# Varying a minibinder against a Mesorhizobium methyltransferase

The target was a SAM-dependent methyltransferase from Mesorhizobium.

Target sequence: MSDPTTLFRTWMSHPFRAALLVPSGRALAVAMTREISSSQSPVVELGPGTGVFTRQLILRGVPQERIALIESATSFAHMLRRQFPTAALLDIDATELRRCDPFNGEKIGTVISSLPLLTMPAWRVFAILYGAFHILRPEGAVYQFTYGWRCPVPDSVLDRIGLEATFTEWVFANAPPAQVYRIARRPDAIGRA

Starting binder sequence: NDKDEELAAALLELLSEIKEKLKDEGKLEDLPAVYNQLWAEYEAAKDNDEREAVLDKYEKIVQ

This is the structural model for those sequences.
Amino acid sequence: MSDPTTLFRTWMSHPFRAALLVPSGRALAVAMTREISSSQSPVVELGPGTGVFTRQLILRGVPQERIALIESATSFAHMLRRQFPTAALLDIDATELRRCDPFNGEKIGTVISSLPLLTMPAWRVFAILYGAFHILRPEGAVYQFTYGWRCPVPDSVLDRIGLEATFTEWVFANAPPAQVYRIARRPDAIGRA
Amino acid sequence: NDKDEELAAALLELLSEIKEKLKDEGKLEDLPAVYNQLWAEYEAAKDNDEREAVLDKYEKIVQ
């Protein structure tokens, strides 16, 4: 029986790891979007980079105009505008999500995050997630992946906002392997009492 | 719980105000240290009365 740390080290020491790398991102994109259809729109994507997850959202049936892309890197932003001309592109820091209204007051159904939360200071993780759940519908969720061995959100942040993070799956056909988490408001925090 | 959400919103607004003040003063290199200190005090607070006091302290500094 191997834990994730042992699997990663074993995988990285393999003599053919460069030749055995699958096109990374496709399996992860499938896993990250598995629960998403047009009924979970509008979608906000944090850190879309080259648009691999953005393409998968469209394949899942989310209309491009129902996607907002949060990307602060200028080179990625230019490429994304060219590839996804009807998606909303917001050239802002994800800590400013609370102030975003890309869909004219309509609450967001789903947030997809590629941000490296595990390496961020806790105040930054708090600002990003608080903002995400400020714009999300009460039943909405954030899907987040990590290369770490546990949920990348500190327990203190989850507790402060009233969130729960649920492990959904390992993605071993990715380099390196990744975990996917679904983050949502705790049932008693949805405010339907 | 409503107080929890009120304080969280106040914290985010305060973070924004601190950034603008330091930007106006040409001191943005100090931002990480100020944010880390504010968060450390906020997290160390035992209850919402103490959290509010932390926010009040930093609000006075921004004013």

Every structure and every shift in binding was computed, and none was checked by experiment.

## The face opposite target Trp123, Phe126 and Tyr130

The first step was A8R, in the binder's first helix, and predicted affinity decreased. Binder Ala8 had rested against the ring of target Tyr130. With a long, positively charged arginine there, the binder could no longer be placed on the target with confidence, so the starting design remained the baseline.

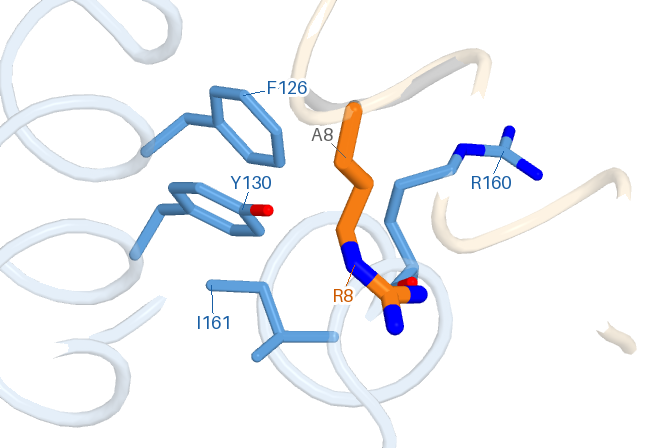
A8R, laid onto the earlier pose near target Phe126, Tyr130 and Arg160, with the old side chain gray, the new one orange and target residues blue. Only one of the repeated predictions is pictured each time, with dashes for its possible hydrogen bonds; the text follows the consensus of the predictions, so the two can differ.

One turn along the helix, L11D also came out behind in the prediction. Binder Leu11 had lain against target Phe126, and the variant had no reliable bound structure. A carboxylate is costly to pull out of water, which probably made it a poor partner for that hydrophobic ring.

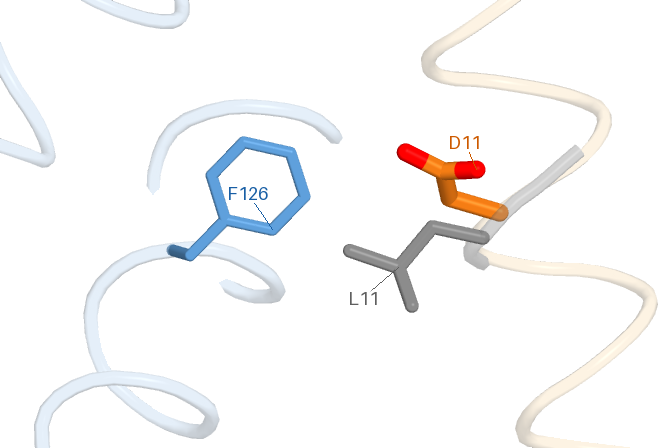
L11D, overlaid on the earlier pose beside target Phe126.

Next came a pair, L12W/W39S, and computed binding went down. Binder Leu12 had nestled among target Arg98, Phe126, Ala127 and Tyr130, while Trp39, on the binder's second helix, had covered target Ala122, Trp123 and Phe126. No convincing complex emerged. Crowding at one site or lost surface at the other could have been responsible, and this step could not separate them.

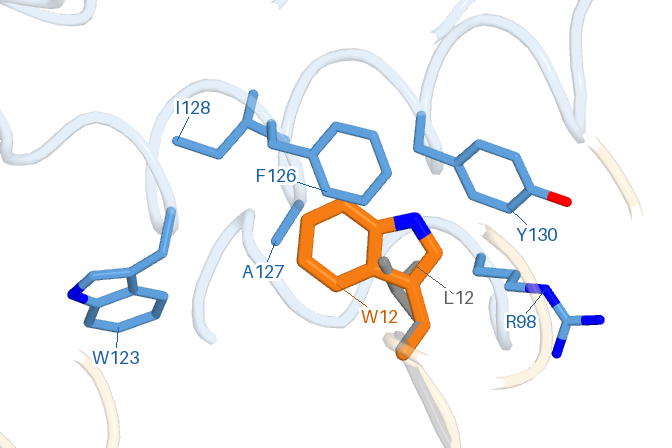
L12W, set on the earlier pose among target residues including Arg98, Phe126, Ala127 and Tyr130.

With Y35V, predicted binding was reduced. Tyr35, on the binder's second helix, had leaned on target Trp123, and the valine variant's placement was uncertain. A short, branched side chain may simply have failed to reach the indole.

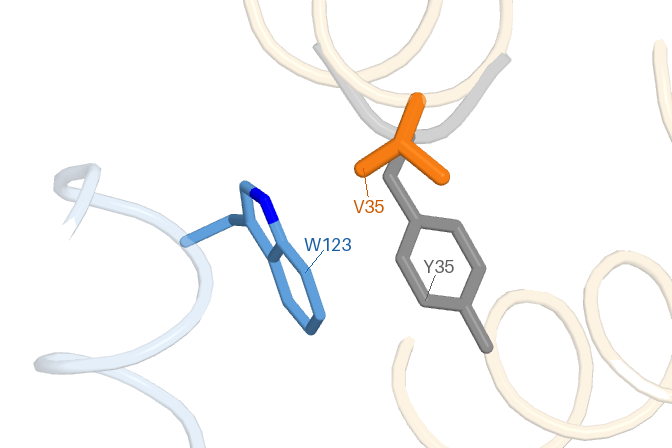
Y35V beside target Trp123.

A8E/Y42F left predicted affinity about where it was. Binder Glu8 kept the contact with target Tyr130 and extended to target Phe126 and Arg160. Binder Phe42 settled against that same arginine, which the tyrosine had only grazed. The extra contacts brought no evident gain, and neither mutation was kept.

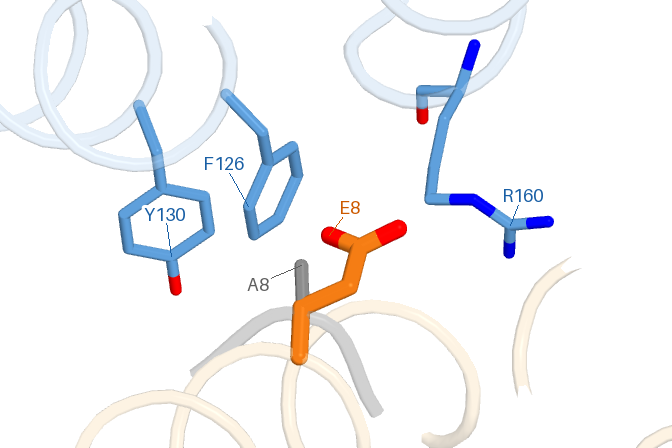
A8E with target Phe126, Tyr130 and Arg160.

What about a ring at binder position 8? A8Y was expected to hurt. In place of alanine's compact fit against target Tyr130, there was no dependable pose. Glutamate had just been tolerated, albeit with a second mutation, so size alone seemed an incomplete explanation. Perhaps the site disliked a rigid ring, or a positive charge near target Arg160, yet could accommodate a flexible acid.

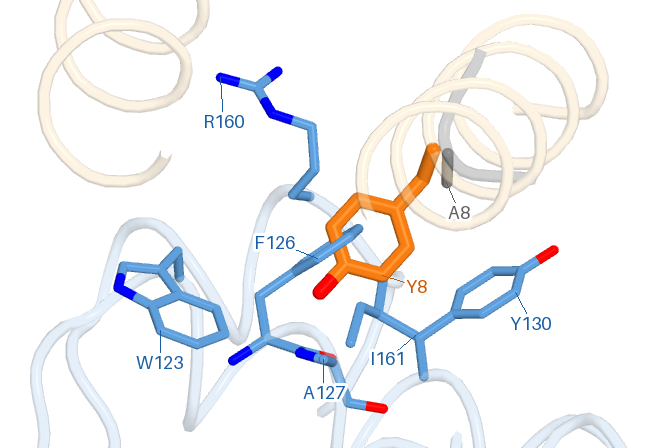
A8Y, superimposed on the earlier pose with target residues including Phe126, Tyr130 and Arg160.

W39L, made alone, lowered computed binding. Binder Trp39 had spanned target Ala122, Trp123 and Phe126, and with leucine the complex could not be modelled confidently. Leucine is hydrophobic too, so the breadth of the indole was probably what mattered.

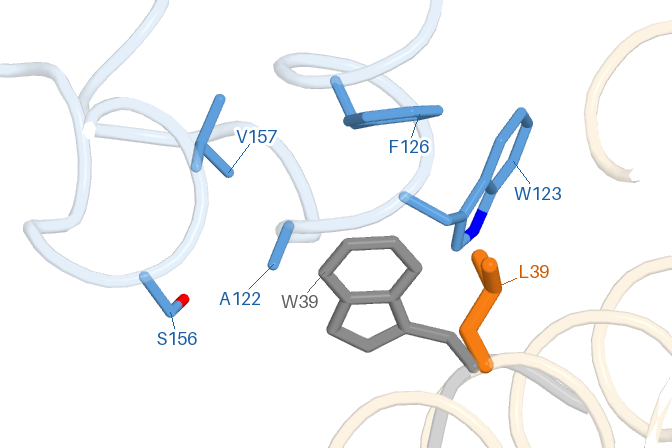
W39L, laid onto the earlier pose near target Ala122, Trp123 and Phe126.

## The second helix, away from the target

E29D made no appreciable difference to predicted binding. Neither glutamate nor aspartate at binder position 29 held a lasting contact with the target, so the shorter acid had little to disturb. The baseline was still the starting design.

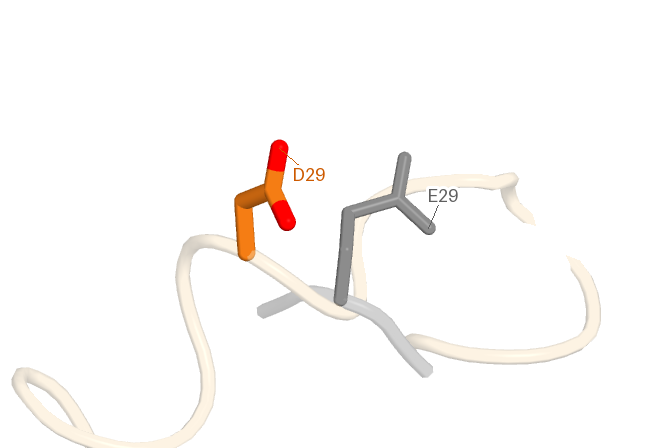
E29D, with no target residue close enough to be drawn.

## Between target Arg98 and Tyr130

Back on the first helix, A9D increased predicted affinity by a wide margin. Binder Ala9 had only brushed target Arg98 and Tyr130. Aspartate engaged both, forming a salt bridge to the arginine and a hydrogen bond to the tyrosine. One small side chain now served two polar partners, which likely explained the gain. A9D entered the baseline.

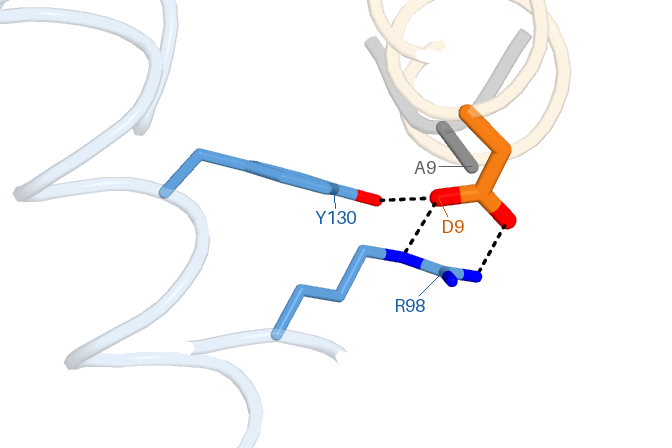
A9D with target Arg98 and Tyr130.

At the same position, D9T came out behind this new baseline in the prediction. Threonine lost both interactions and hardly reached either target residue, and binder Ala8 lost a contact it now had with target Phe126. Polarity alone apparently could not replace the carboxylate, and binder Asp9 stayed.

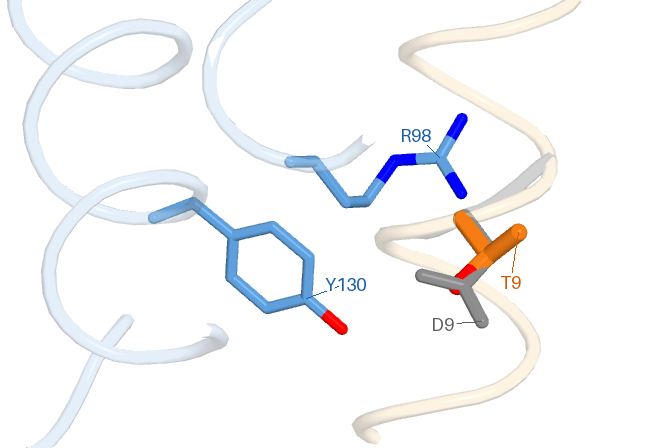
D9T with target Arg98 and Tyr130.

## From target Trp123 across to Ser156 and Arg160

W39L was then repeated on the baseline carrying Asp9, and computed binding fell sharply. Here binder Trp39 had touched target Val157 as well as Ala122, Trp123 and Phe126, and leucine again left no trustworthy pose. The new salt bridge evidently could not make up for the missing ring.

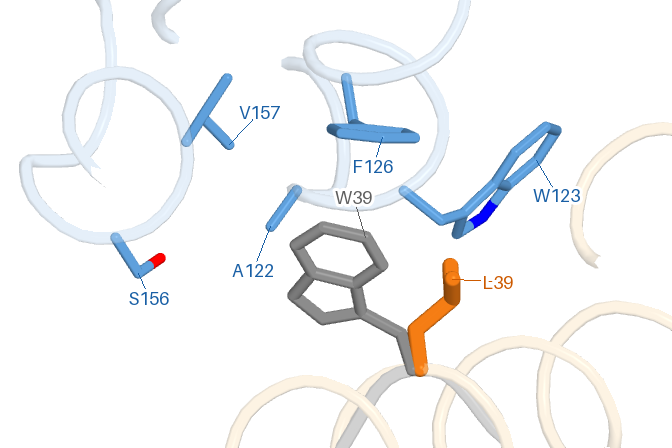
W39L, overlaid on the earlier pose with target Ala122, Trp123, Phe126, Ser156 and Val157.

With A8S/N36Y, predicted binding was greatly reduced. Binder Ala8 had sat against target Phe126 and Tyr130, while binder Asn36 had skimmed target Pro121 and Trp123. The variant could not be positioned reliably. A hydroxyl beside aromatic rings may have been unfavorable, or the tyrosine too bulky, but neither mutation was tested alone.

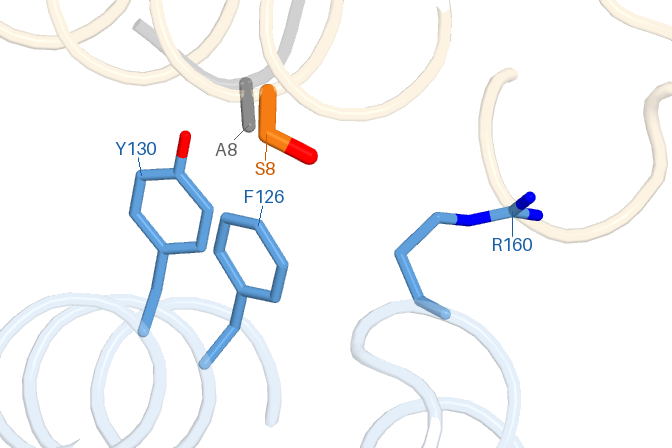
A8S near target Phe126, Tyr130 and Arg160.

With L15M/E43V, computed binding went up substantially. On the binder's first helix, Met15 lay against target Trp123, as leucine had. On its second, Val43 gave up glutamate's salt bridge to target Arg160 and rested on target Ser156, while binder Trp39 gained contacts with both of those residues. Better packing may have outweighed the lost charge pair, though the credit could not be divided between the mutations. Both joined the baseline.

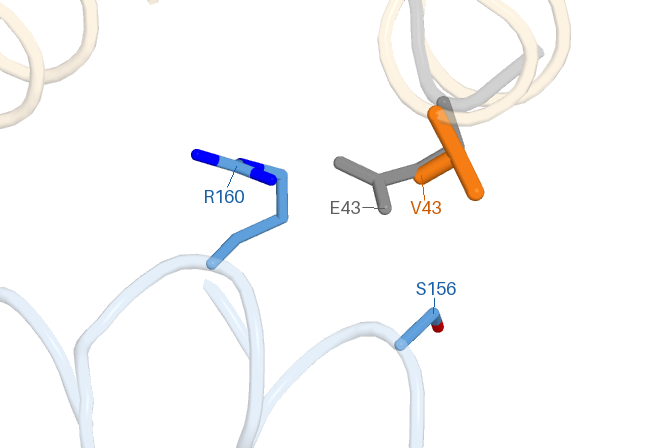
E43V with target Ser156 and Arg160.

## The acidic side of the first helix

E5K reversed a charge, and predicted affinity stayed roughly level. Binder Glu5 had lain against target Tyr130 and shared a backbone hydrogen bond with it. Lysine kept only the hydrogen bond, which suggested that this side chain contributed little. The mutation was not carried forward.

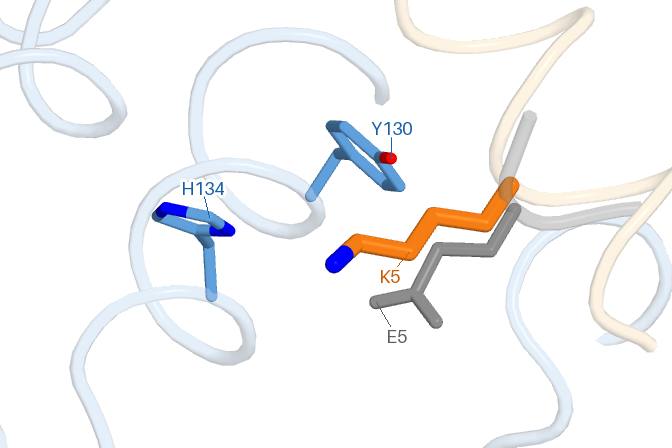
E5K near target Tyr130 and His134.

E13D shortened an acid by one carbon, and it came out ahead in the prediction. Binder Asp13 formed salt bridges with target Arg98 and Arg99, just as glutamate had, while binder Trp39 lost its contact with target Arg160. Those contacts did not explain the gain, although a shorter side chain may cost less to hold still. The baseline took up E13D.

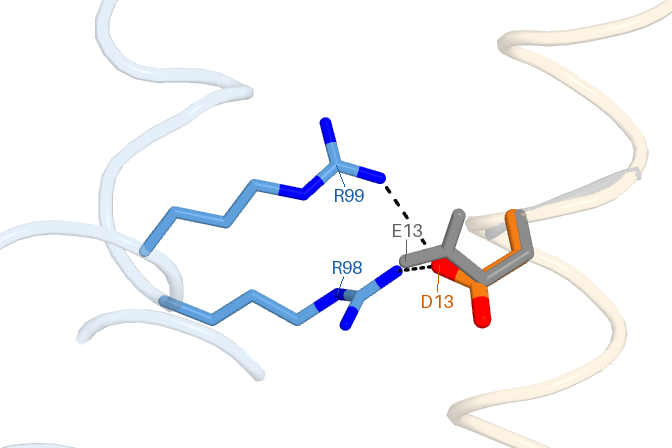
E13D with target Arg98 and Arg99, the old binder laid onto the new pose.

The opposite swap a turn away, D9E, left predicted binding essentially unchanged. Binder Glu9 preserved the salt bridge to target Arg98, along with the hydrogen bond and packing at target Tyr130. Elsewhere, binder Trp39 and Tyr42 picked up contacts with target Arg160, and binder Glu5 lost its backbone hydrogen bond. Either acid seemed able to serve, and the baseline kept Asp9.

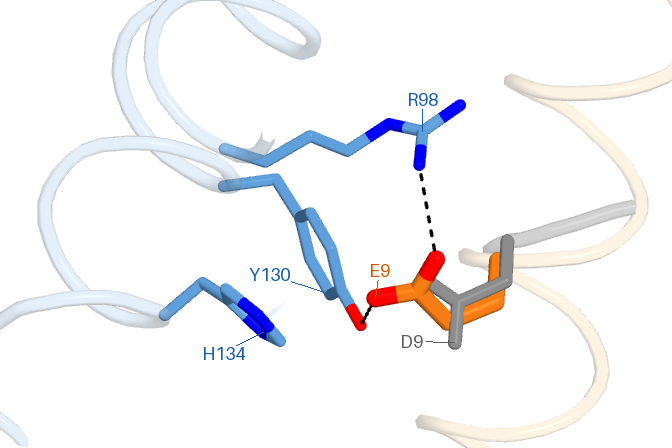
D9E with target Arg98, Tyr130 and His134.

## Beside the indole of target Trp123

Y35E came out about even with the baseline in the prediction. Binder Glu35 still lay along target Trp123 and added a hydrogen bond to it, while binder Tyr42 gained a contact with target Arg160. A ring therefore seemed dispensable here. Glutamate may have supplied the reach that valine lacked, although the two were tried on different baselines. Binder Tyr35 was retained.

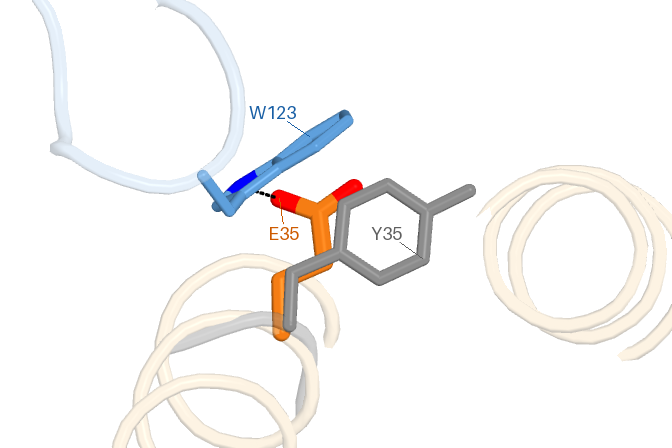
Y35E beside target Trp123.

## The interface as a whole

The best design in the series carried A9D/E13D/L15M/E43V. It came out far ahead of the start in the prediction, with a confidently modelled interface.

Final binder sequence: NDKDEELADALLDLMSEIKEKLKDEGKLEDLPAVYNQLWAEYVAAKDNDEREAVLDKYEKIVQ

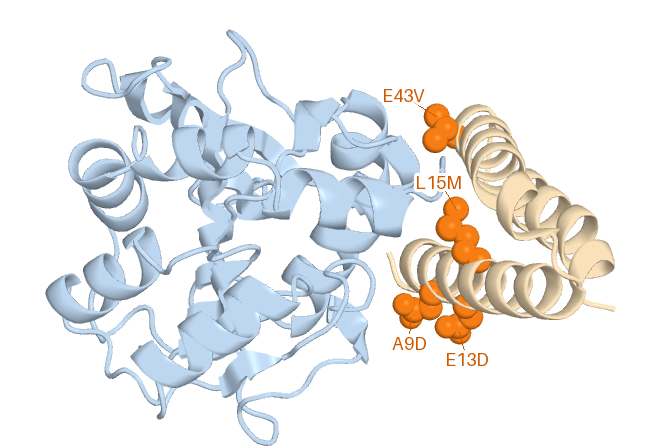
The whole final complex, with the target pale blue, the binder pale orange and the side chains that differ from the start as orange spheres.

So what did this target want? First, the predictions favored hydrophobic cover for target Trp123, Phe126 and Tyr130. That meant a broad tryptophan at binder position 39, leucine at 11 and compact alanine at 8, where glutamate was also tolerated alongside Y42F. Binder Leu12 sat centrally in this patch, though it was never varied alone. Binder position 35 seemed to need enough length to reach target Trp123, as tyrosine and glutamate both had.

Second, they favored acids facing target Arg98 and Arg99: either aspartate or glutamate at binder position 9, where it also bonded to target Tyr130, and aspartate over glutamate at 13. Binder Met15 and Val43 were favored as a pair, even at the price of a salt bridge.

As for what to avoid in the binder, the predictions argued against arginine or tyrosine at 8, alanine or threonine at 9, aspartate at 11, valine at 35 and leucine at 39, along with the pairs L12W/W39S and A8S/N36Y.